# Side-chain substitutions in a nanobody directed at a Vibrio ferredoxin-type protein

## The target and its site

The target was a Vibrio protein containing a 2Fe-2S ferredoxin-type domain, and the sequence used may represent only one domain of it. The binder was a nanobody (VHH) of 116 residues. Every structure and outcome described here was computed, and none was measured.

Target sequence: MTVELVVNNKTNMVTKGESISDKAHSIEGAEFSCLKGKCGRCLVEVINGELGHLSNSELEFLKLMGLATDGKYRLLCQGIAKSNAVVRKF

Starting binder sequence: QVQLVESGGGLVQPGGRLRLSCAASGFVSSILLIQWYRQSPGTERELVAAIYLIVDKTDYGDSVKGRFTISRDNAKTTVYLEMNSLKPEDTATYYCSAMDRRRFYWGRGTQVTVSS

Predicted structure:
């Protein structure tokens, strides 16, 4: 089963439950580098939907940036494709 | 908007030292994070060092920890990367990046070549 991940109006189809980092090379609209939740290149604002639990490295990054840790901002590489989501590149 | 210009790259022997500068201009007061990245041909950009301006904290990539130091002047207009004990694997184009609440900004890069 697939879900839609929309990044800056570019639709990507991913398998439900799949780690987004596993598909990073094919996700259009996003940039990735470390894939470990440390560098911030994949930082997005969540417009609709959710991307699962925030990882410990992701939480640390968001705190260091002074950004909300309630799921409003995510490091996309740390996300899980649970349902349709719409995000905007930071 | 913010513009970033890197300088200070060059050719250096193994074990050598270089200091890179990143000059920022424009609306620099809104910047939250400044980073140095590097990229070798055929690879993706690698995070080298970061300075988080809200909490005044630094962080480094594992491969450069203990050898490189990121710093800034008090006016926040120039960020430095001091590189010590340089190795051939440090050869790359080095990019300065800045992030405010809306976007990342990128410099054009400066080349560092470590060769005997």
């Amino acid at each position: 089963m697939t879900v839609e991940l929309v990044v800056n109006n570019k639709t990507n189809m991913v398998t439900k439950g799949e780690s987004i980092s596993d598909k990073a090379h094919s996700i259009e609209g996003a940039e990735f580098s470390c894939l470990k939740g440390k560098c911030g290149r994949c930082l997005v604002e969540v417009i609709n939907g959710e991307l699962g639990h925030l990882s410990n490295s992701e939480l640390e990054f968001l705190k260091l940036m002074g950004l909300a840790t309630d799921g409003k901002y995510r490091l996309l590489c740390q996300g899980i494709a649970k349902s349709n989501a719409v995000v905007r590149k930071f | 908007q913010v513009q970033l210009v890197e300088s200070g790259g060059g050719l250096v022997q193994p074990g050598g030292r270089l200091r890179l500068s990143c000059a920022a201009s424009g609306f620099v007061s809104s910047i939250l994070l400044i980073q140095w990245y590097r990229q070798s041909p055929g690879t993706e950009r690698e995070l080298v060092a970061a300075i988080y301006l809200i909490v005044d904290k630094t962080d480094y990539g594992d491969s450069v920890k203990g050898r490189f130091t990121i710093s800034r002047d008090n006016a926040k207009t120039t960020v430095y990367l001091e590189m010590n004990s340089l190795k051939p694997e440090d050869t790359a184009t080095y990019y300065c990046s800045a992030m405010d609440r809306r976007r990342f900004y990128w410099g054009r890069g400066t080349q560092v070549t470590v060769s005997s």

Residues are numbered sequentially along each chain, without an antibody numbering scheme. The starting site combined a hydrophobic patch, formed by the target's helical F61, L64 and M65 with L43 and F90, and a loop carrying its C39, G40 and R41. The binder's CDR1 and CDR2 lay mainly against the helix, its framework met the loop, and CDR3 reached both regions. Each design introduced one substitution into the incumbent, the best binder up to that point, and was compared with it.

## F104->W

The binder's F104, in CDR3, rested against target G40 and R41. For binding to the target, F104->W was predicted to be beneficial, and this design became the incumbent. Tryptophan kept the same partners, and its broader ring probably covered the glycine backbone and flat arginine side chain more fully. Elsewhere, binder L32 and R101 gained contact with target F90, and binder K57 with target L64.

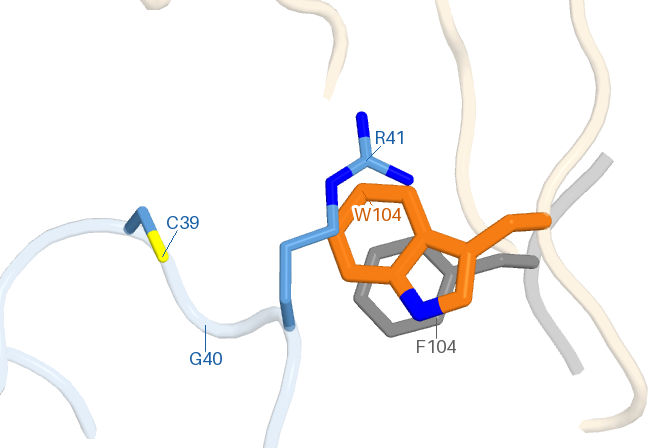
F104->W beside target C39, G40 and R41, with the old side chain in gray, the new one in orange and the target's residues in blue. Throughout, dashed lines are the polar contacts of just the one model drawn; some don't hold up in repeat predictions, and the text doesn't count them.

## S97->N

S97, in the binder's CDR3, formed a hydrogen bond with target R41. The S97->N variant was predicted to be less able to bind the target and was set aside. Asparagine only grazed R41. Although it can accept hydrogen bonds, its longer side chain presumably placed the acceptor poorly.

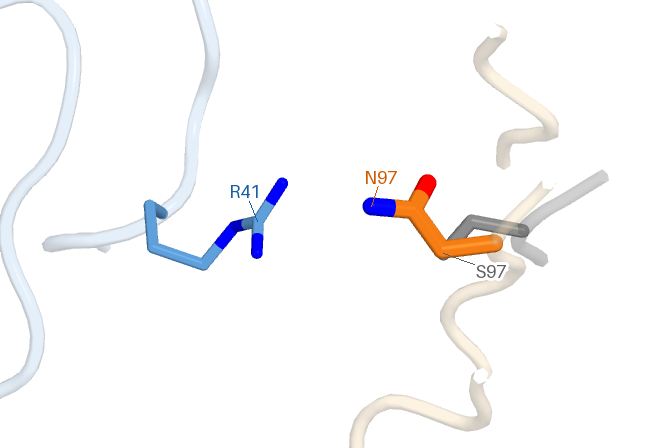
S97->N beside target R41.

## V55->Y

V55, in the binder's CDR2, lay against target L64. Modelled engagement of the target by the V55->Y variant persisted essentially unchanged, and the incumbent stood. Tyrosine brushed target K63, L64 and G66 without settling on any of them, suggesting room for a large ring but little to gain from one.

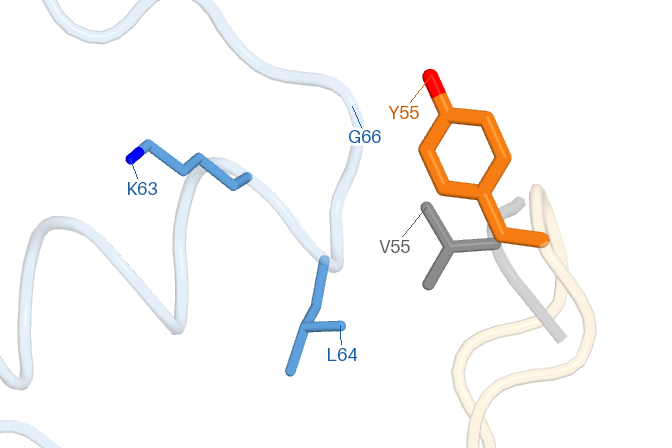
V55->Y beside target K63, L64 and G66.

## Y52->V

The binder's Y52, also in CDR2, spanned target F61, L64 and M65. The computed verdict on Y52->V was neutral, so tyrosine was retained. Valine reached L64 and M65, while binder M99 picked up F61. Binder R45 and K57 formed salt bridges with target E31 and E60, respectively, but binder L32, L47 and K57 lost their packing on target F90, C39 and L64. Gains elsewhere may thus have offset the missing ring.

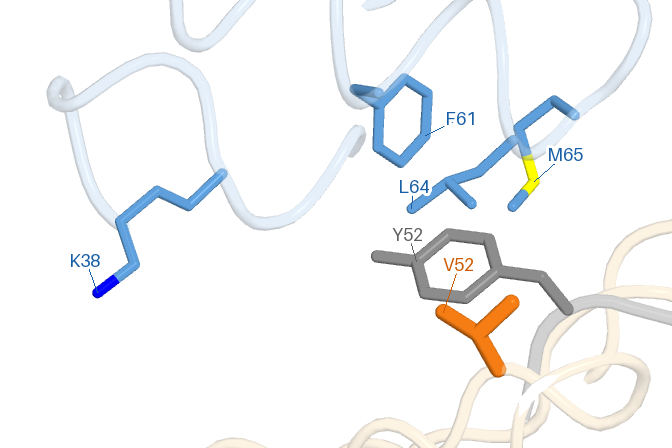
Y52->V beside target K38, F61, L64 and M65.

## Y52->L

Leucine was next placed at binder position 52, where tyrosine covered the target's F61, L64 and M65. With Y52->L, the binder appeared in the prediction to bind less tightly, and the incumbent was kept. No reliable pose emerged, so contacts could not explain why leucine fared worse than valine. Hydrophobicity alone seemed insufficient here.

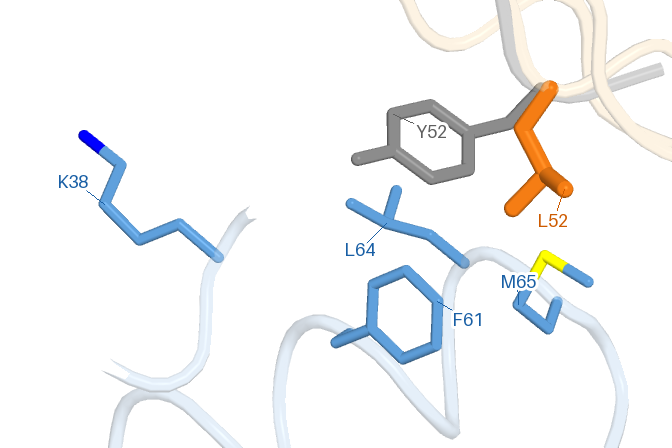
Y52->L, with the variant laid onto the earlier design's pose, beside target K38, F61, L64 and M65.

## Y52->R

Y52->R exchanged the same binder ring, on target F61, L64 and M65, for a long, positively charged side chain. The substitution was predicted to be very harmful to binding and was discarded. Again the placement of the binder was uncertain. One plausible cause was the cost of burying a charge against nonpolar side chains.

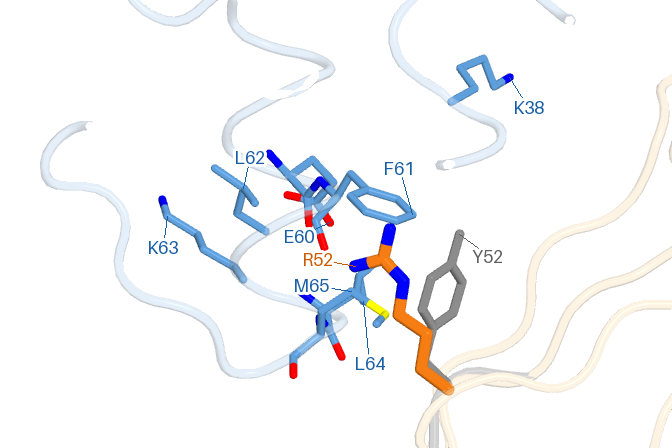
Y52->R, with the variant laid onto the earlier design's pose, beside target K38 and the stretch from E60 to M65.

## L32->M

In the incumbent, L32 of CDR1 touched target M65 and F90. The L32->M variant was expected to be better able to bind the target, and it became the incumbent, with W104 carried along. Methionine touched the same residues, so the contacts offered no clear explanation. Its flexible, unbranched chain may have fitted between them more comfortably.

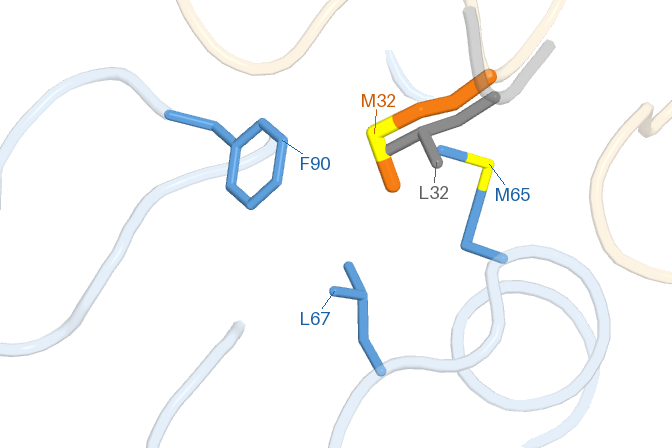
L32->M beside target M65, L67 and F90.

## L33->V

The neighbouring binder residue, L33, packed against target F61 and M65. Predicted engagement of the target by the L33->V variant waned, and leucine stayed. Valine retained M65 but lost F61. Being one carbon shorter, it probably could not span both helical residues.

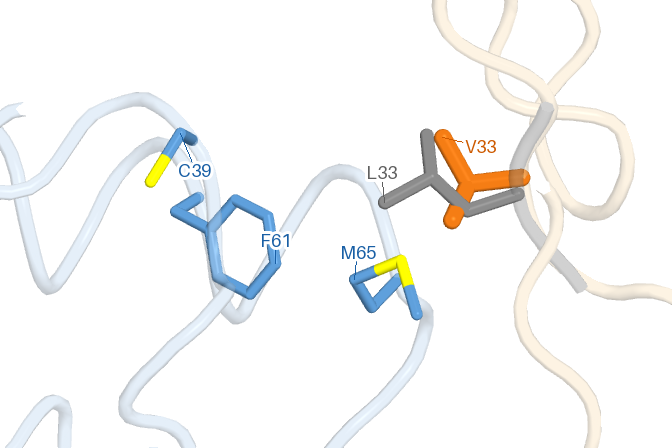
L33->V beside target C39, F61 and M65.

## Q35->D

The binder's Q35, in CDR1, was hydrogen-bonded to the backbone of target C39. The computed verdict on Q35->D was a large loss, and the design was dropped. Aspartate made only marginal contact with C39. It is shorter than glutamine and lacks the amide's hydrogen-bond donor, so it probably left a poorly satisfied charge in the interface, despite the nearby target R41.

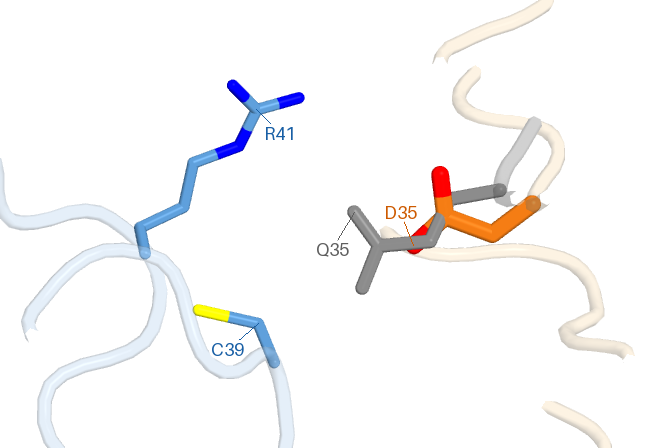
Q35->D beside target C39 and R41.

## R102->M

R102, in the binder's CDR3, had no consistent contact with the target. With R102->M, the binder was predicted to bind more tightly, and the new incumbent carried M32, M102 and W104. Methionine settled against target L43, L67, Y73 and F90, a largely nonpolar surface that presumably suited it better than a charged residue. Binder M32 gained target L67, while binder M32, M99 and R101 all relinquished target F90.

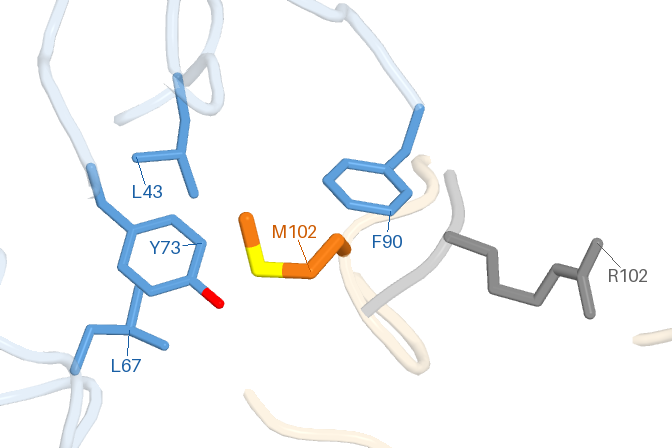
R102->M, with the old binder laid onto the new pose, beside target L43, L67, Y73 and F90.

## Y52->F

Y52->F removed only the hydroxyl from the binder ring lying on target F61, L64 and M65. It was predicted to be harmful to binding and was not adopted. Phenylalanine kept those partners, yet binder M102 lost target L43, Y73 and F90. The hydroxyl may have influenced how the whole binder sat, although no hydrogen bond to the target was identified to explain this.

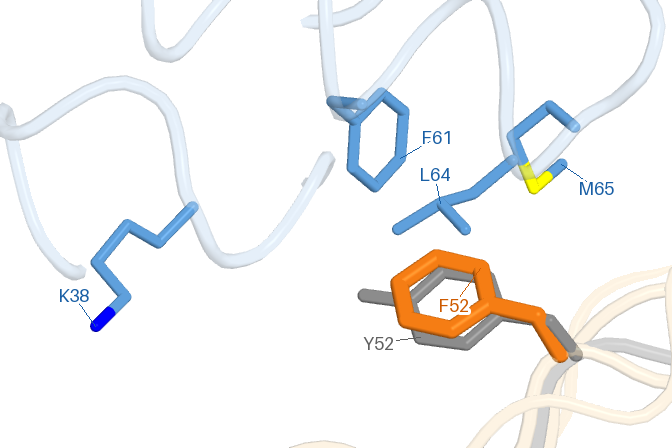
Y52->F beside target K38, F61, L64 and M65.

## Y52->M

Y52->M offered target F61, L64 and M65 a flexible chain in place of the binder's tyrosine. The variant was expected to be far less able to bind, leaving the incumbent in place. Methionine kept F61 and L64 but missed M65. Binder M32, L33 and L47 also lost target L67, M65 and C39, respectively, and a new salt bridge from binder K57 to target E60 apparently could not compensate. Position 52 seemed to affect packing well beyond its own neighbours.

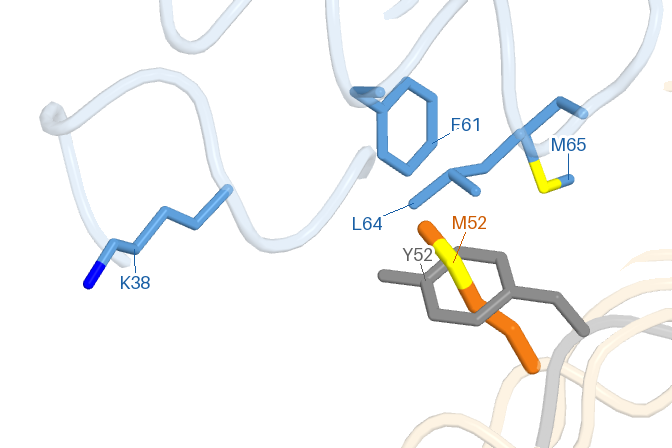
Y52->M beside target K38, F61, L64 and M65.

## I54->R

I54, in the binder's CDR2, rested on target M65 in the incumbent. Computed engagement of the target by the I54->R variant remained about the same, so isoleucine was kept. Arginine formed a hydrogen bond to the backbone of target K63 and lay against G66, while binder M32 lost target L67 and binder V55 lost target L64. The polar gain and nonpolar losses may have cancelled.

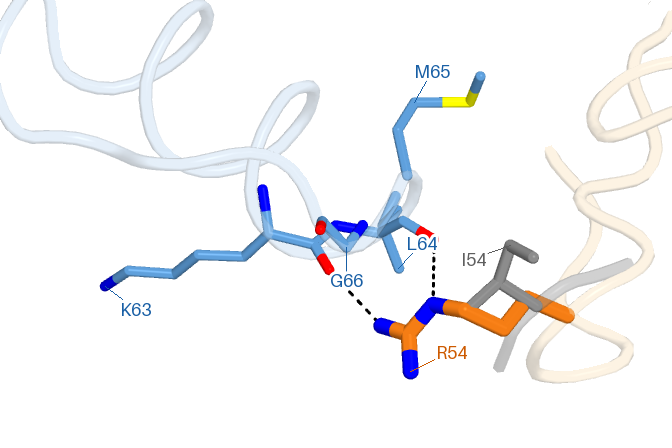
I54->R beside target K63, L64, M65 and G66.

## M102->A

The binder's M102 contacted target L43, L67, Y73 and F90. The predicted verdict on M102->A was a loss, and methionine remained. Alanine made no lasting contact. Binder M99 regained target F90, but binder M32 lost target L67. Since alanine is also uncharged, the earlier benefit of methionine probably required its nonpolar reach, beyond the mere removal of arginine.

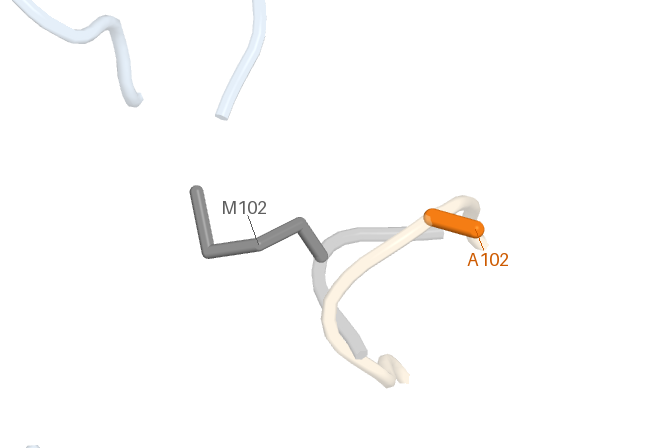
M102->A, with the old binder laid onto the new pose and no target residue close enough to be drawn.

## S97->N with M32 and M102 present

S97->N was applied again, now to the later incumbent, in which binder S97 still hydrogen-bonded to target R41. In the prediction, the binder appeared to bind less tightly, and serine was retained. Asparagine once more scarcely reached R41. The agreement between the two backgrounds suggested a local geometric preference for serine.

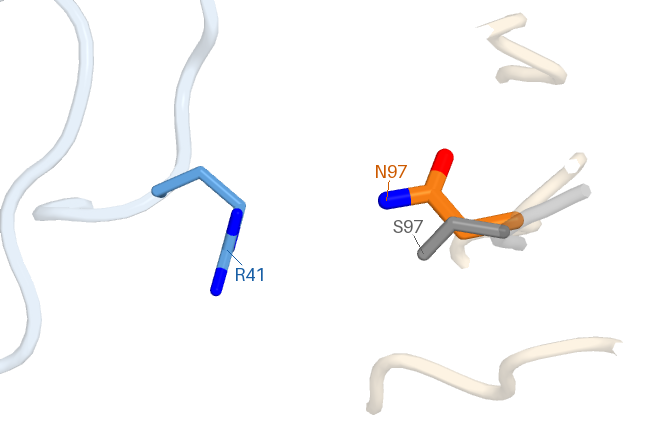
S97->N beside target R41.

## V55->T

V55->T replaced a methyl group of the binder's valine, which touched target L64, with a hydroxyl. The substitution was predicted to be harmful to binding and was rejected. Threonine still packed against L64 and added a hydrogen bond to its backbone, while binder M99 lost target L43. The new bond may not have repaid the cost of stripping water from a hydroxyl held so close to leucine, a cost that tyrosine's more distant hydroxyl could have escaped.

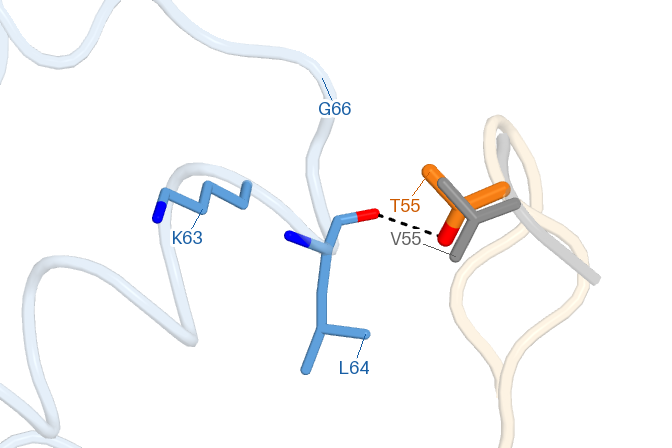
V55->T beside target K63, L64 and G66.

## R103->H

In the incumbent's CDR3, R103 lay against target F90. The R103->H variant was expected to be much less able to bind the target and was not carried forward. Histidine made no stable contact, and binder M102 lost target Y73, although binder R101 moved onto F90. Arginine's length and positive charge, both suited to an aromatic ring, may have helped hold this part of CDR3 in place.

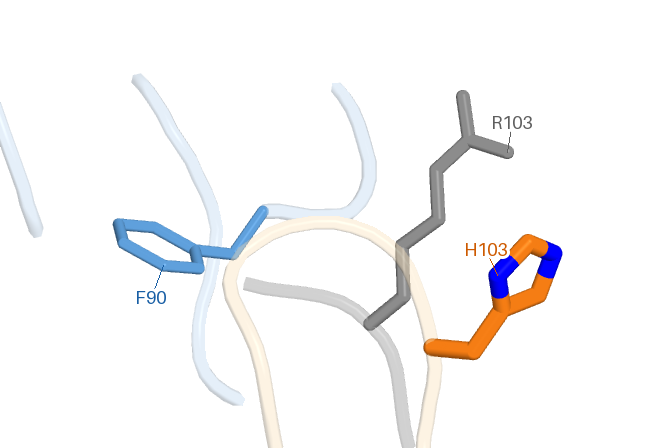
R103->H beside target F90.

## The resulting binder

The best design overall was L32->M + R102->M + F104->W. It was predicted to bind far better than the starting nanobody, and its interface was modelled with confidence.

Final binder sequence: QVQLVESGGGLVQPGGRLRLSCAASGFVSSIMLIQWYRQSPGTERELVAAIYLIVDKTDYGDSVKGRFTISRDNAKTTVYLEMNSLKPEDTATYYCSAMDRMRWYWGRGTQVTVSS

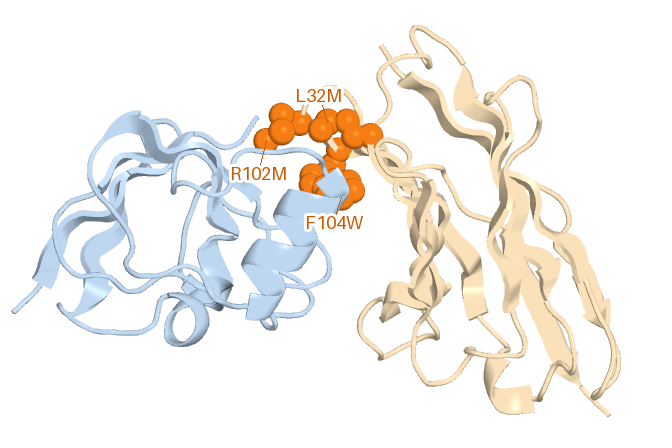
The whole final complex, with the target in pale blue, the binder in pale orange and the side chains that differ from the start as orange spheres.

## What the target wants from a binder

At the target's C39–R41 loop, the predictions favored precise polar contacts surrounded by aromatic packing. Binder Q35 bonded to the C39 backbone and, with Y37 and S97, to R41, while W104 and W106 lay against that arginine. Glutamine at 35, serine at 97 and tryptophan at 104 were preferred, and aspartate at 35 and asparagine at 97 are best avoided.

On the target's F61, L64 and M65, the predictions favored well-fitted hydrophobic side chains: methionine at binder position 32, leucine rather than valine at 33, and tyrosine at 52. Only valine matched that tyrosine, whereas leucine, phenylalanine and especially methionine and arginine fell short. Binder positions 54 and 55 were more permissive, accepting arginine and tyrosine, respectively, without benefit, although threonine at 55 was disfavored.

At the target's L43, L67, Y73 and F90, the predictions favored a long nonpolar residue, methionine, at binder position 102 over arginine or alanine, and arginine over histidine at 103. Throughout, a new hydrogen bond or salt bridge brought no predicted gain when existing hydrophobic packing was lost with it.